# Side-chain replacements in a minibinder against 2-C-methyl-D-erythritol 2,4-cyclodiphosphate synthase

The starting design was a 68-residue minibinder that set two helices and nearby loops against bacterial 2-C-methyl-D-erythritol 2,4-cyclodiphosphate synthase. All structures and binding effects described here, however reasonable they look, were computed rather than measured.

Target sequence: MIRTGIGYDSHRFSGKKGLVLGGVFIPEAPGLEGHSDADVVIHALIDALLGAAGAGNIGRLFPDDDPRYKGIASSVLLEKTMEVLAPARVIQNIDVIILAEEPRIEPYSAAMQKKLAALCGIMPEQVSVKGKSNEGMGFVGRREGIASFVSVLIRGEEI

Starting binder sequence: NADLIRRDPDGRIYYRGRPVTVEELRFLAENASEWMRRRLRRNIREARREGILSREQARELRRLAFAQ

Predicted structure:
């Protein structure tokens, strides 16, 4: 079986420095507000993976009100997701859009691709990370926060 | 099983539904999360028993997967 999944997430800027995107820490960039480290890319990726697997969404697996996940690195949430899905599901590719006026994504894209690939047990060339401005429009353009879209293609063995 | 390292009739090594090189297996052994490395260590041992990986290749890959 071949299945696609799509995920989306957005977070407001917190007012403090220290941004985590795609598992990469960018200490001088404006940070995002959230229950975890607010990694909008990994959150969207988890939703994409769960969507492709027909297994619900990130909020069902990692409830916001559960103190076990307060302050947790989003990379750990992705690892837990992969531990559940990976035996029966194989990721073919991951495609990421990051909508942000700042920071510029290009300098970090290779590091994000490597990190996401390692967390998902695939090769970096199977991951594409693209940054785009929102052209000054909407909440991204007004610099209220950052958004990410993620799509995945998975192959499942029949169970 | 998707986690098995196997050889296709065309002679290529497969892991998780993809043809892989030994170098790509090194990337996973060195960089993947602990749950993946644990599975990989077992699968490398089996691949050596089946003759898919040489003794030297399996030793190096397992060494990388145990480092951490």
């Amino acid at each position: 079986m071949i299945r696609t999944g799509i995920g989306y997430d957005s977070h407001r800027f917190s007012g403090k420095k220290g941004l985590v995107l795609g598992g990469v820490f960018i200490p001088e960039a404006p940070g995002l507000e959230g229950h975890s480290d607010a990694d909008v890319v990994i959150h969207a990726l988890i939703d994409a993976l769960l969507g492709a697997a027909g297994a619900g969404n990130i909020g069902r697996l990692f409830p916001d009100d559960d103190p076990r996940y307060k302050g947790i690195a989003s990379s750990v949430l992705l690892e837990k997701t992969m531990e559940v899905l990976a035996p029966a599901r194989v990721i073919q590719n991951i495609d990421v859009i990051i909508l942000a006026e700042e920071p510029r994504i290009e300098p970090y894209s290779a590091a994000m691709q490597k990190k996401l690939a390692a967390l998902c047990g695939i090769m970096p060339e199977q991951v594409s990370v693209k940054g785009k401005s929102n052209e000054g429009m909407g909440f991204v353009g007004r610099r209220e926060g950052i958004a990410s879209f993620v799509s995945v293609l998975i192959r499942g063995e029949e169970i | 099983n998707a986690d098995l390292i196997r050889r296709d009739p065309d002679g290529r090594i497969y892991y998780r539904g993809r043809p892989v090189t030994v170098e790509e297996l090194r990337f996973l052994a060195e960089n993947a999360s602990e749950w993946m490395r644990r599975r990989l260590r077992r699968n490398i041992r089996e691949a050596r028993r089946e003759g898919i990986l040489s003794r030297e290749q399996a030793r190096e890959l397992r060494r990388l997967a145990f480092a951490q």

On binder helix 1, E24, F27 and L28 gathered around target M123. F27 also reached target K114, A118 and P124, while L28 lay against target G121 and I122. Binder S33 touched target E79, and W35, on binder helix 2, covered target M82, E83 and A86. From the binder's loops, R16 hydrogen-bonded to the target backbone at A86 and R89, R18 rested on target Q126, and the backbone of A2 bonded to target E157.

## 1. N1K + L28Q

The paired replacement N1K + L28Q was predicted to weaken binding, so the starting design remained the running best. Binder position 1 had little contact with the target in either form. On helix 1, Q28 still touched target G121 and formed a hydrogen bond to the I122 backbone, but lost the packing that leucine had made on I122 and M123. A polar amide may suit this nonpolar patch poorly, although the two replacements were not separated.

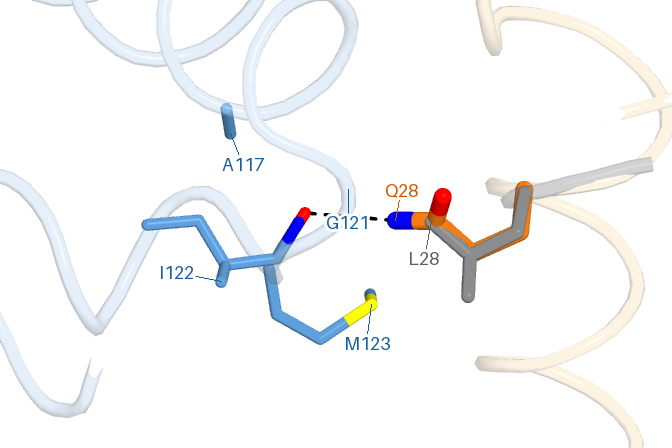
L28Q beside target A117, G121, I122 and M123, with the old side chain in gray, the new one in orange and target residues in blue. Only one of the repeated predictions is pictured each time, with dashes for its possible hydrogen bonds; a bond that most other predictions lack is treated as absent in the text.

## 2. W35Y

With W35Y, predicted binding was reduced, and tryptophan was retained. Binder W35 had spanned M82, E83 and A86 on a target helix, whereas tyrosine reached only E83. The single ring was probably too small to cover the same surface as the indole.

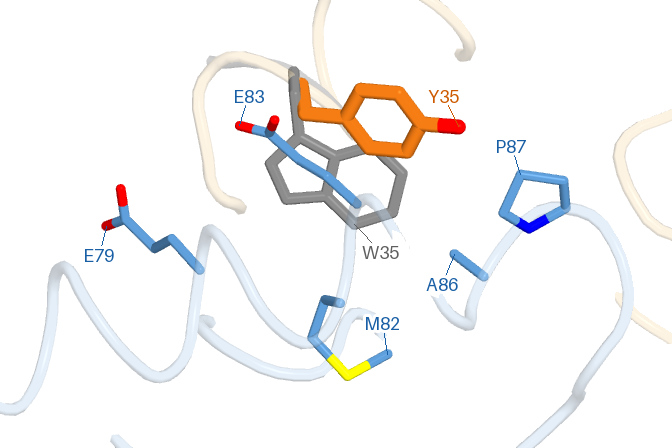
W35Y with target E79, M82, E83, A86 and P87.

## 3. F27W

F27W was predicted to strengthen binding and became the running best. This helix 1 residue kept its contacts with target A118, M123 and P124 and exchanged K114 for A117. Elsewhere, binder S33 gained a hydrogen bond from its backbone to that of target A118, while binder W35 bonded to the backbone of target L119 and met C120. The larger ring may have helped seat the neighboring binder segment against the target helix.

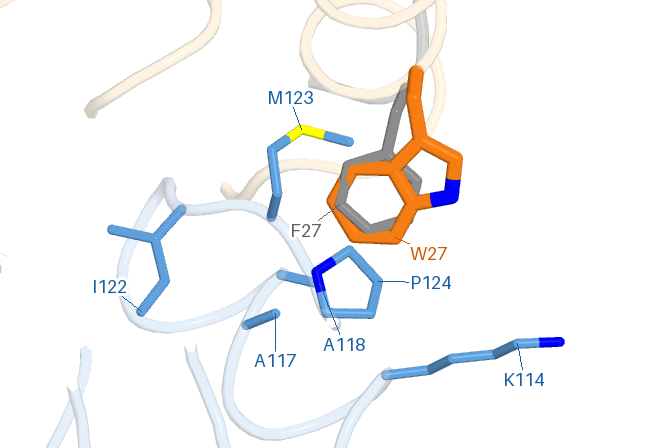
F27W among target K114, A117, A118, I122, M123 and P124.

## 4. R39L

Predicted binding was essentially unchanged by R39L, which was not carried forward. On binder helix 2, R39 had only grazed target A86 and P87, and leucine made no lasting contact. The position seemed too peripheral for the loss of its charge to matter.

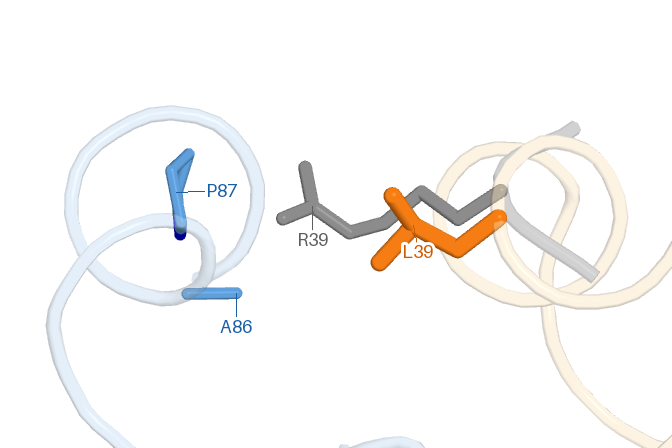
R39L near target A86 and P87.

## 5. M36R

The M36R design ranked lower than the running best and was set aside. M36, on binder helix 2, had rested on target G121, while arginine merely brushed G121 and A86. Binder W35 lost its contacts with target L119 and C120, and the backbone of binder G17 lost a hydrogen bond to target R155. A charged group probably fitted badly against this uncharged surface and disturbed its neighbors.

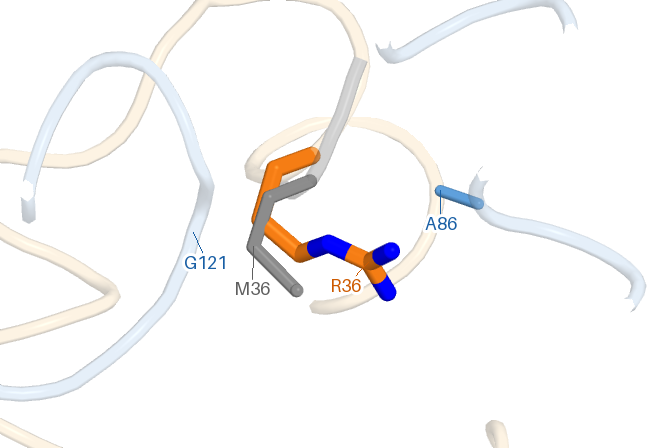
M36R with target A86 and G121.

## 6. W27F + L28A

Together, W27F + L28A were predicted to destabilize the complex severely, and neither was kept. The two helix 1 residues had covered target A117, A118 and G121 through P124. After the change the binder could not be placed reliably, so no new contacts could be assigned. Because restoring F27 left this design differing from the start only by L28A, the shortened side chain at position 28 was the likely reason it failed to settle.

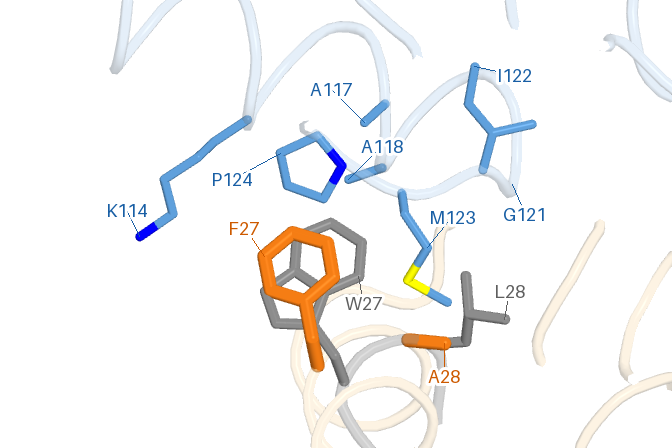
W27F + L28A with target K114, A117, A118 and G121 through P124.

## 7. A2I + D10Q

Predicted binding improved with A2I + D10Q, and both loop replacements joined W27 in the running best. Binder A2 had made only glancing contact with target V90. Isoleucine lay against target P87, A88 and E157, and its backbone hydrogen-bonded to E157. Binder position 10 made no consistent contact before or after. The added nonpolar bulk at position 2 was the more evident explanation, but an effect of removing the charge at position 10 could not be excluded.

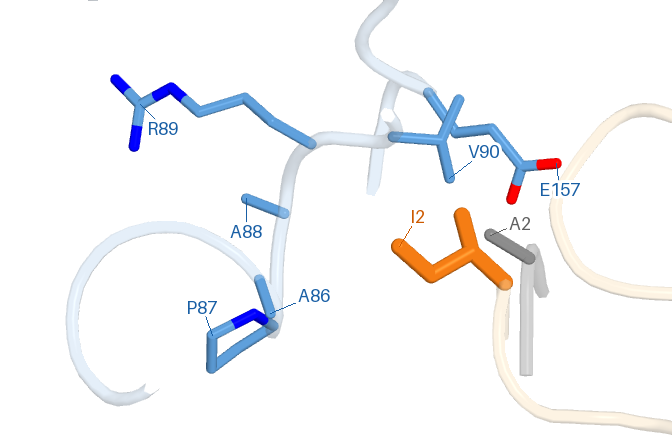
A2I beside target A86 through V90 and E157.

## 8. I2D + L28M

The design carrying I2D + L28M ranked far lower and was dropped. Binder D2 formed a salt bridge with target R155 and touched V90, giving up the contacts with P87, A88 and E157. Binder M28 kept target M123 but lost G121 and I122. Binder R16 also lost both hydrogen bonds to the target backbone. One new ion pair apparently could not offset these losses, though this design alone did not show how much each replacement cost.

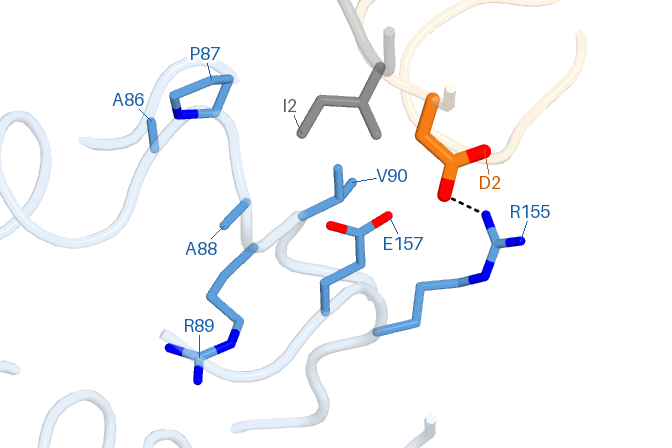
I2D with target A86 through V90, R155 and E157.

## 9. E24L

E24L was expected to hurt binding greatly, and glutamate stayed. On binder helix 1, E24 had leaned on target M123, but with leucine no dependable arrangement of the complex emerged. Leucine would ordinarily suit a methionine neighbor, so the contacts did not explain the result.

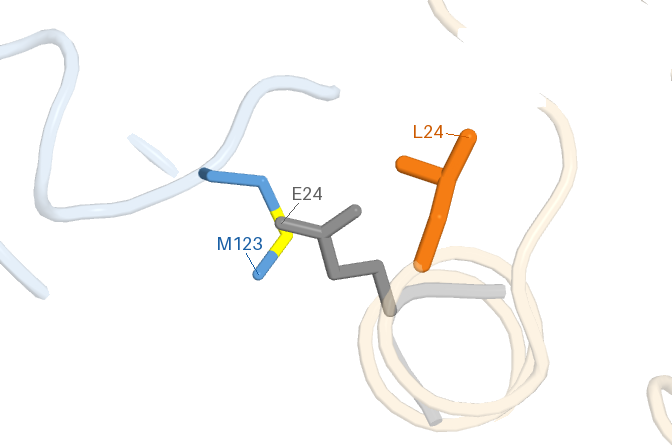
E24L and target M123.

## 10. G17E + L28G

Combining G17E + L28G sharply reduced predicted binding, leaving the running best as it was. In the binder loop, G17 had scarcely reached target R155, whereas E17 made a backbone hydrogen bond to it and touched target V90. Binder R18 gained a bond to target Q126. G28, however, lost all of leucine's packing on target G121, I122 and M123, and glycine also tends to loosen helices. Position 28 was the likelier cause, although G17E was not tested alone.

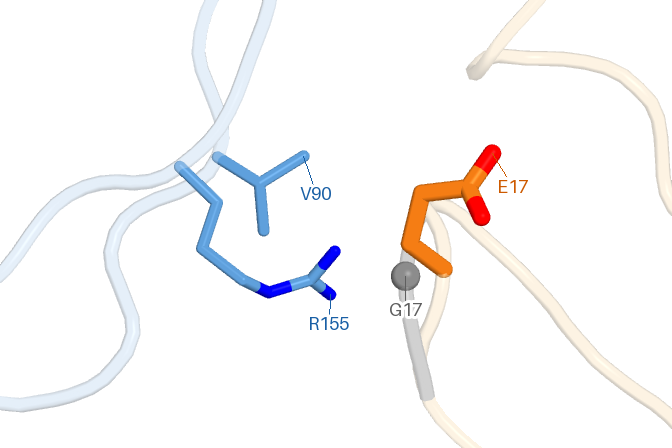
G17E near target V90 and R155.

## 11. M36R

M36R, this time in the binder carrying I2 and Q10, was predicted to weaken binding substantially and was not adopted. Arginine again replaced packing on target G121 with marginal contact, and binder W35 lost its interactions with target L119, C120 and G121. Binder I2 gained target V90, but binder E24 came close to the like-charged target E125. Seeing W35 disturbed in both backgrounds supported the inference that arginine at position 36 unsettles this part of helix 2.

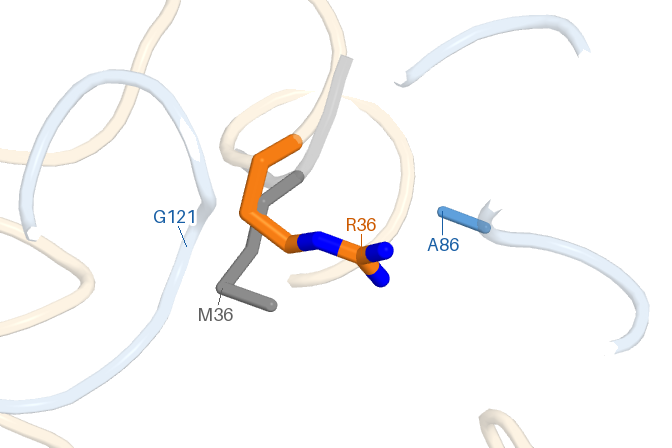
M36R beside target A86 and G121.

## 12. E24P

Predicted binding fell steeply with E24P, which was discarded. Proline still touched target M123, as glutamate had, and binder I2, R18 and S33 gained contacts with target V90, Q126 and A118, respectively. The contacts therefore did not account for the drop. Proline may have strained helix 1, but since leucine also fared badly, the loss of glutamate itself may have mattered.

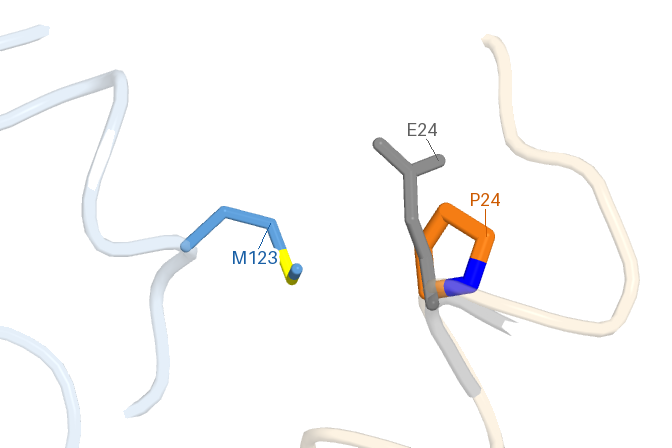
E24P next to target M123.

## 13. R16F

The loop replacement R16F ranked far below the running best, so arginine remained. Phenylalanine preserved the packing on target V90, which binder I2 now also touched, but lost the hydrogen bonds to the target backbone at A86 and R89. Backbone carbonyls favor a donor such as the guanidinium group, and a phenyl ring offers none. These bonds probably anchored the binder loop.

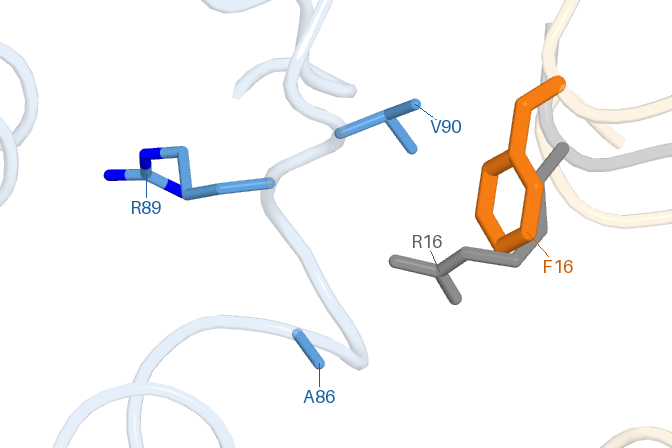
R16F with target A86, R89 and V90.

## 14. I2D

On its own, I2D was expected to hurt binding and was not retained. Aspartate again traded contacts with target P87, A88 and E157 for packing on V90 and a salt bridge to R155. An ion pair that competes with water may be worth less here than nonpolar packing. The penalty was smaller than in design 8, and binder R16 kept its bonds, suggesting that L28M had added to the earlier loss.

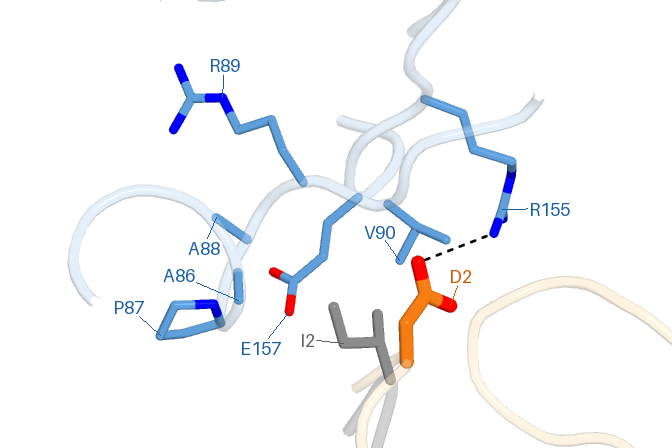
I2D alongside target A86 through V90, R155 and E157.

## 15. M36F

M36F was predicted to stabilize the complex and entered the running best. Where methionine had packed only on target G121, phenylalanine also reached M82, A86 and C120. Neighboring binder W35 gained target P87 while giving up M82, C120 and its bond to the L119 backbone. The ring seemed to take over a nonpolar site between two target helices, an interpretation consistent with the poor showing of arginine.

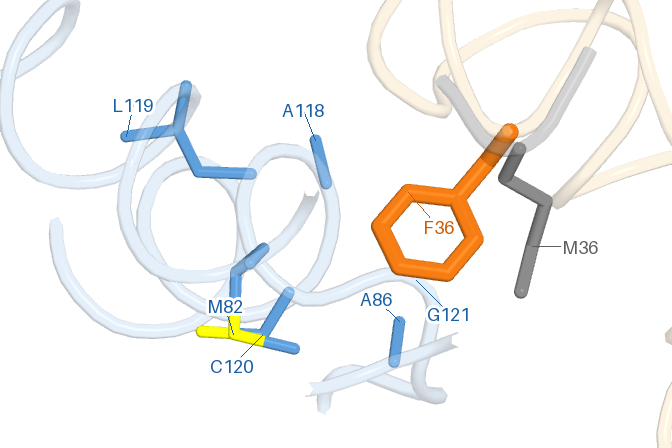
M36F among target M82, A86 and A118 through G121.

## 16. R18S + W35N

With R18S + W35N, the design ranked lower, and neither replacement was carried forward. Binder loop position 18 touched the target only lightly in either form. On helix 2, N35 kept target E83 but lost A86 and P87, which binder R39 now contacted. Binder I2 shifted from target P87 to V90, and binder S33 lost target E79. As with W35Y, reduced coverage at position 35 was a plausible cause, though R18S may have contributed.

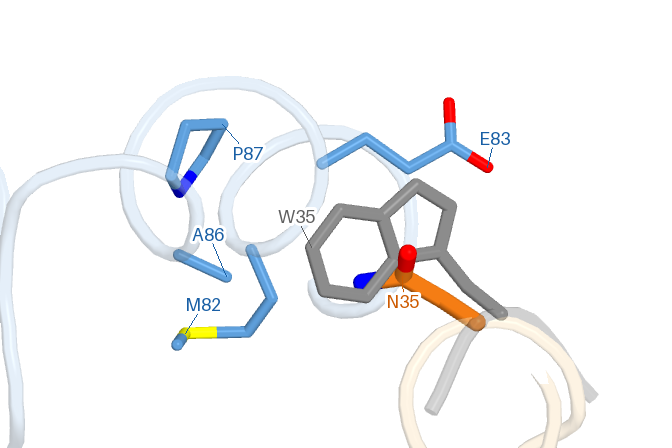
W35N with target M82, E83, A86 and P87.

## The final design and what the target favors

The best design overall was design 15, which carried A2I + D10Q + F27W + M36F. It ranked far higher than the start, and its interface was predicted with confidence.

Final binder sequence: NIDLIRRDPQGRIYYRGRPVTVEELRWLAENASEWFRRRLRRNIREARREGILSREQARELRRLAFAQ

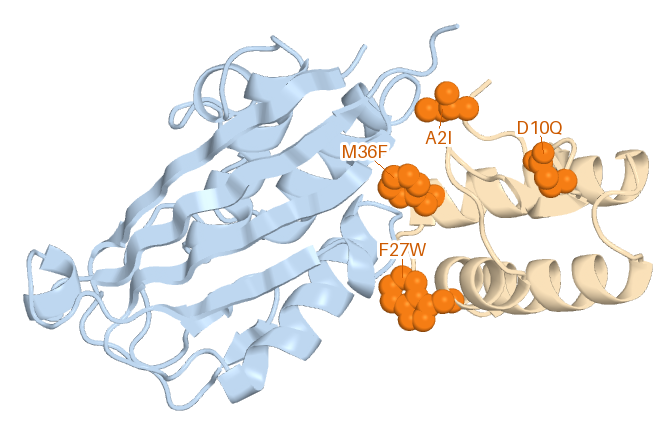
The whole final complex, with the target in pale blue, the binder in pale orange and side chains that differ from the start as orange spheres.

The predictions favored large nonpolar side chains at the center of the interface: binder W27 and L28 around target A118 and G121 through P124, binder F36 across target M82, A86, C120 and G121, and binder W35 over target E83, A86 and P87. In the binder loops, they favored R16 as a hydrogen-bond donor to the target backbone, and probably the branched I2 against target P87 and A88. Binder E24 was preferred to leucine or proline for reasons that remained unclear, while Q10 had no evident role.

On the binder, the predictions argued against arginine at position 36, smaller side chains at 35, phenylalanine at 16 and aspartate at 2, even with its salt bridge. Every design that replaced L28 also ranked lower, although each carried a second replacement.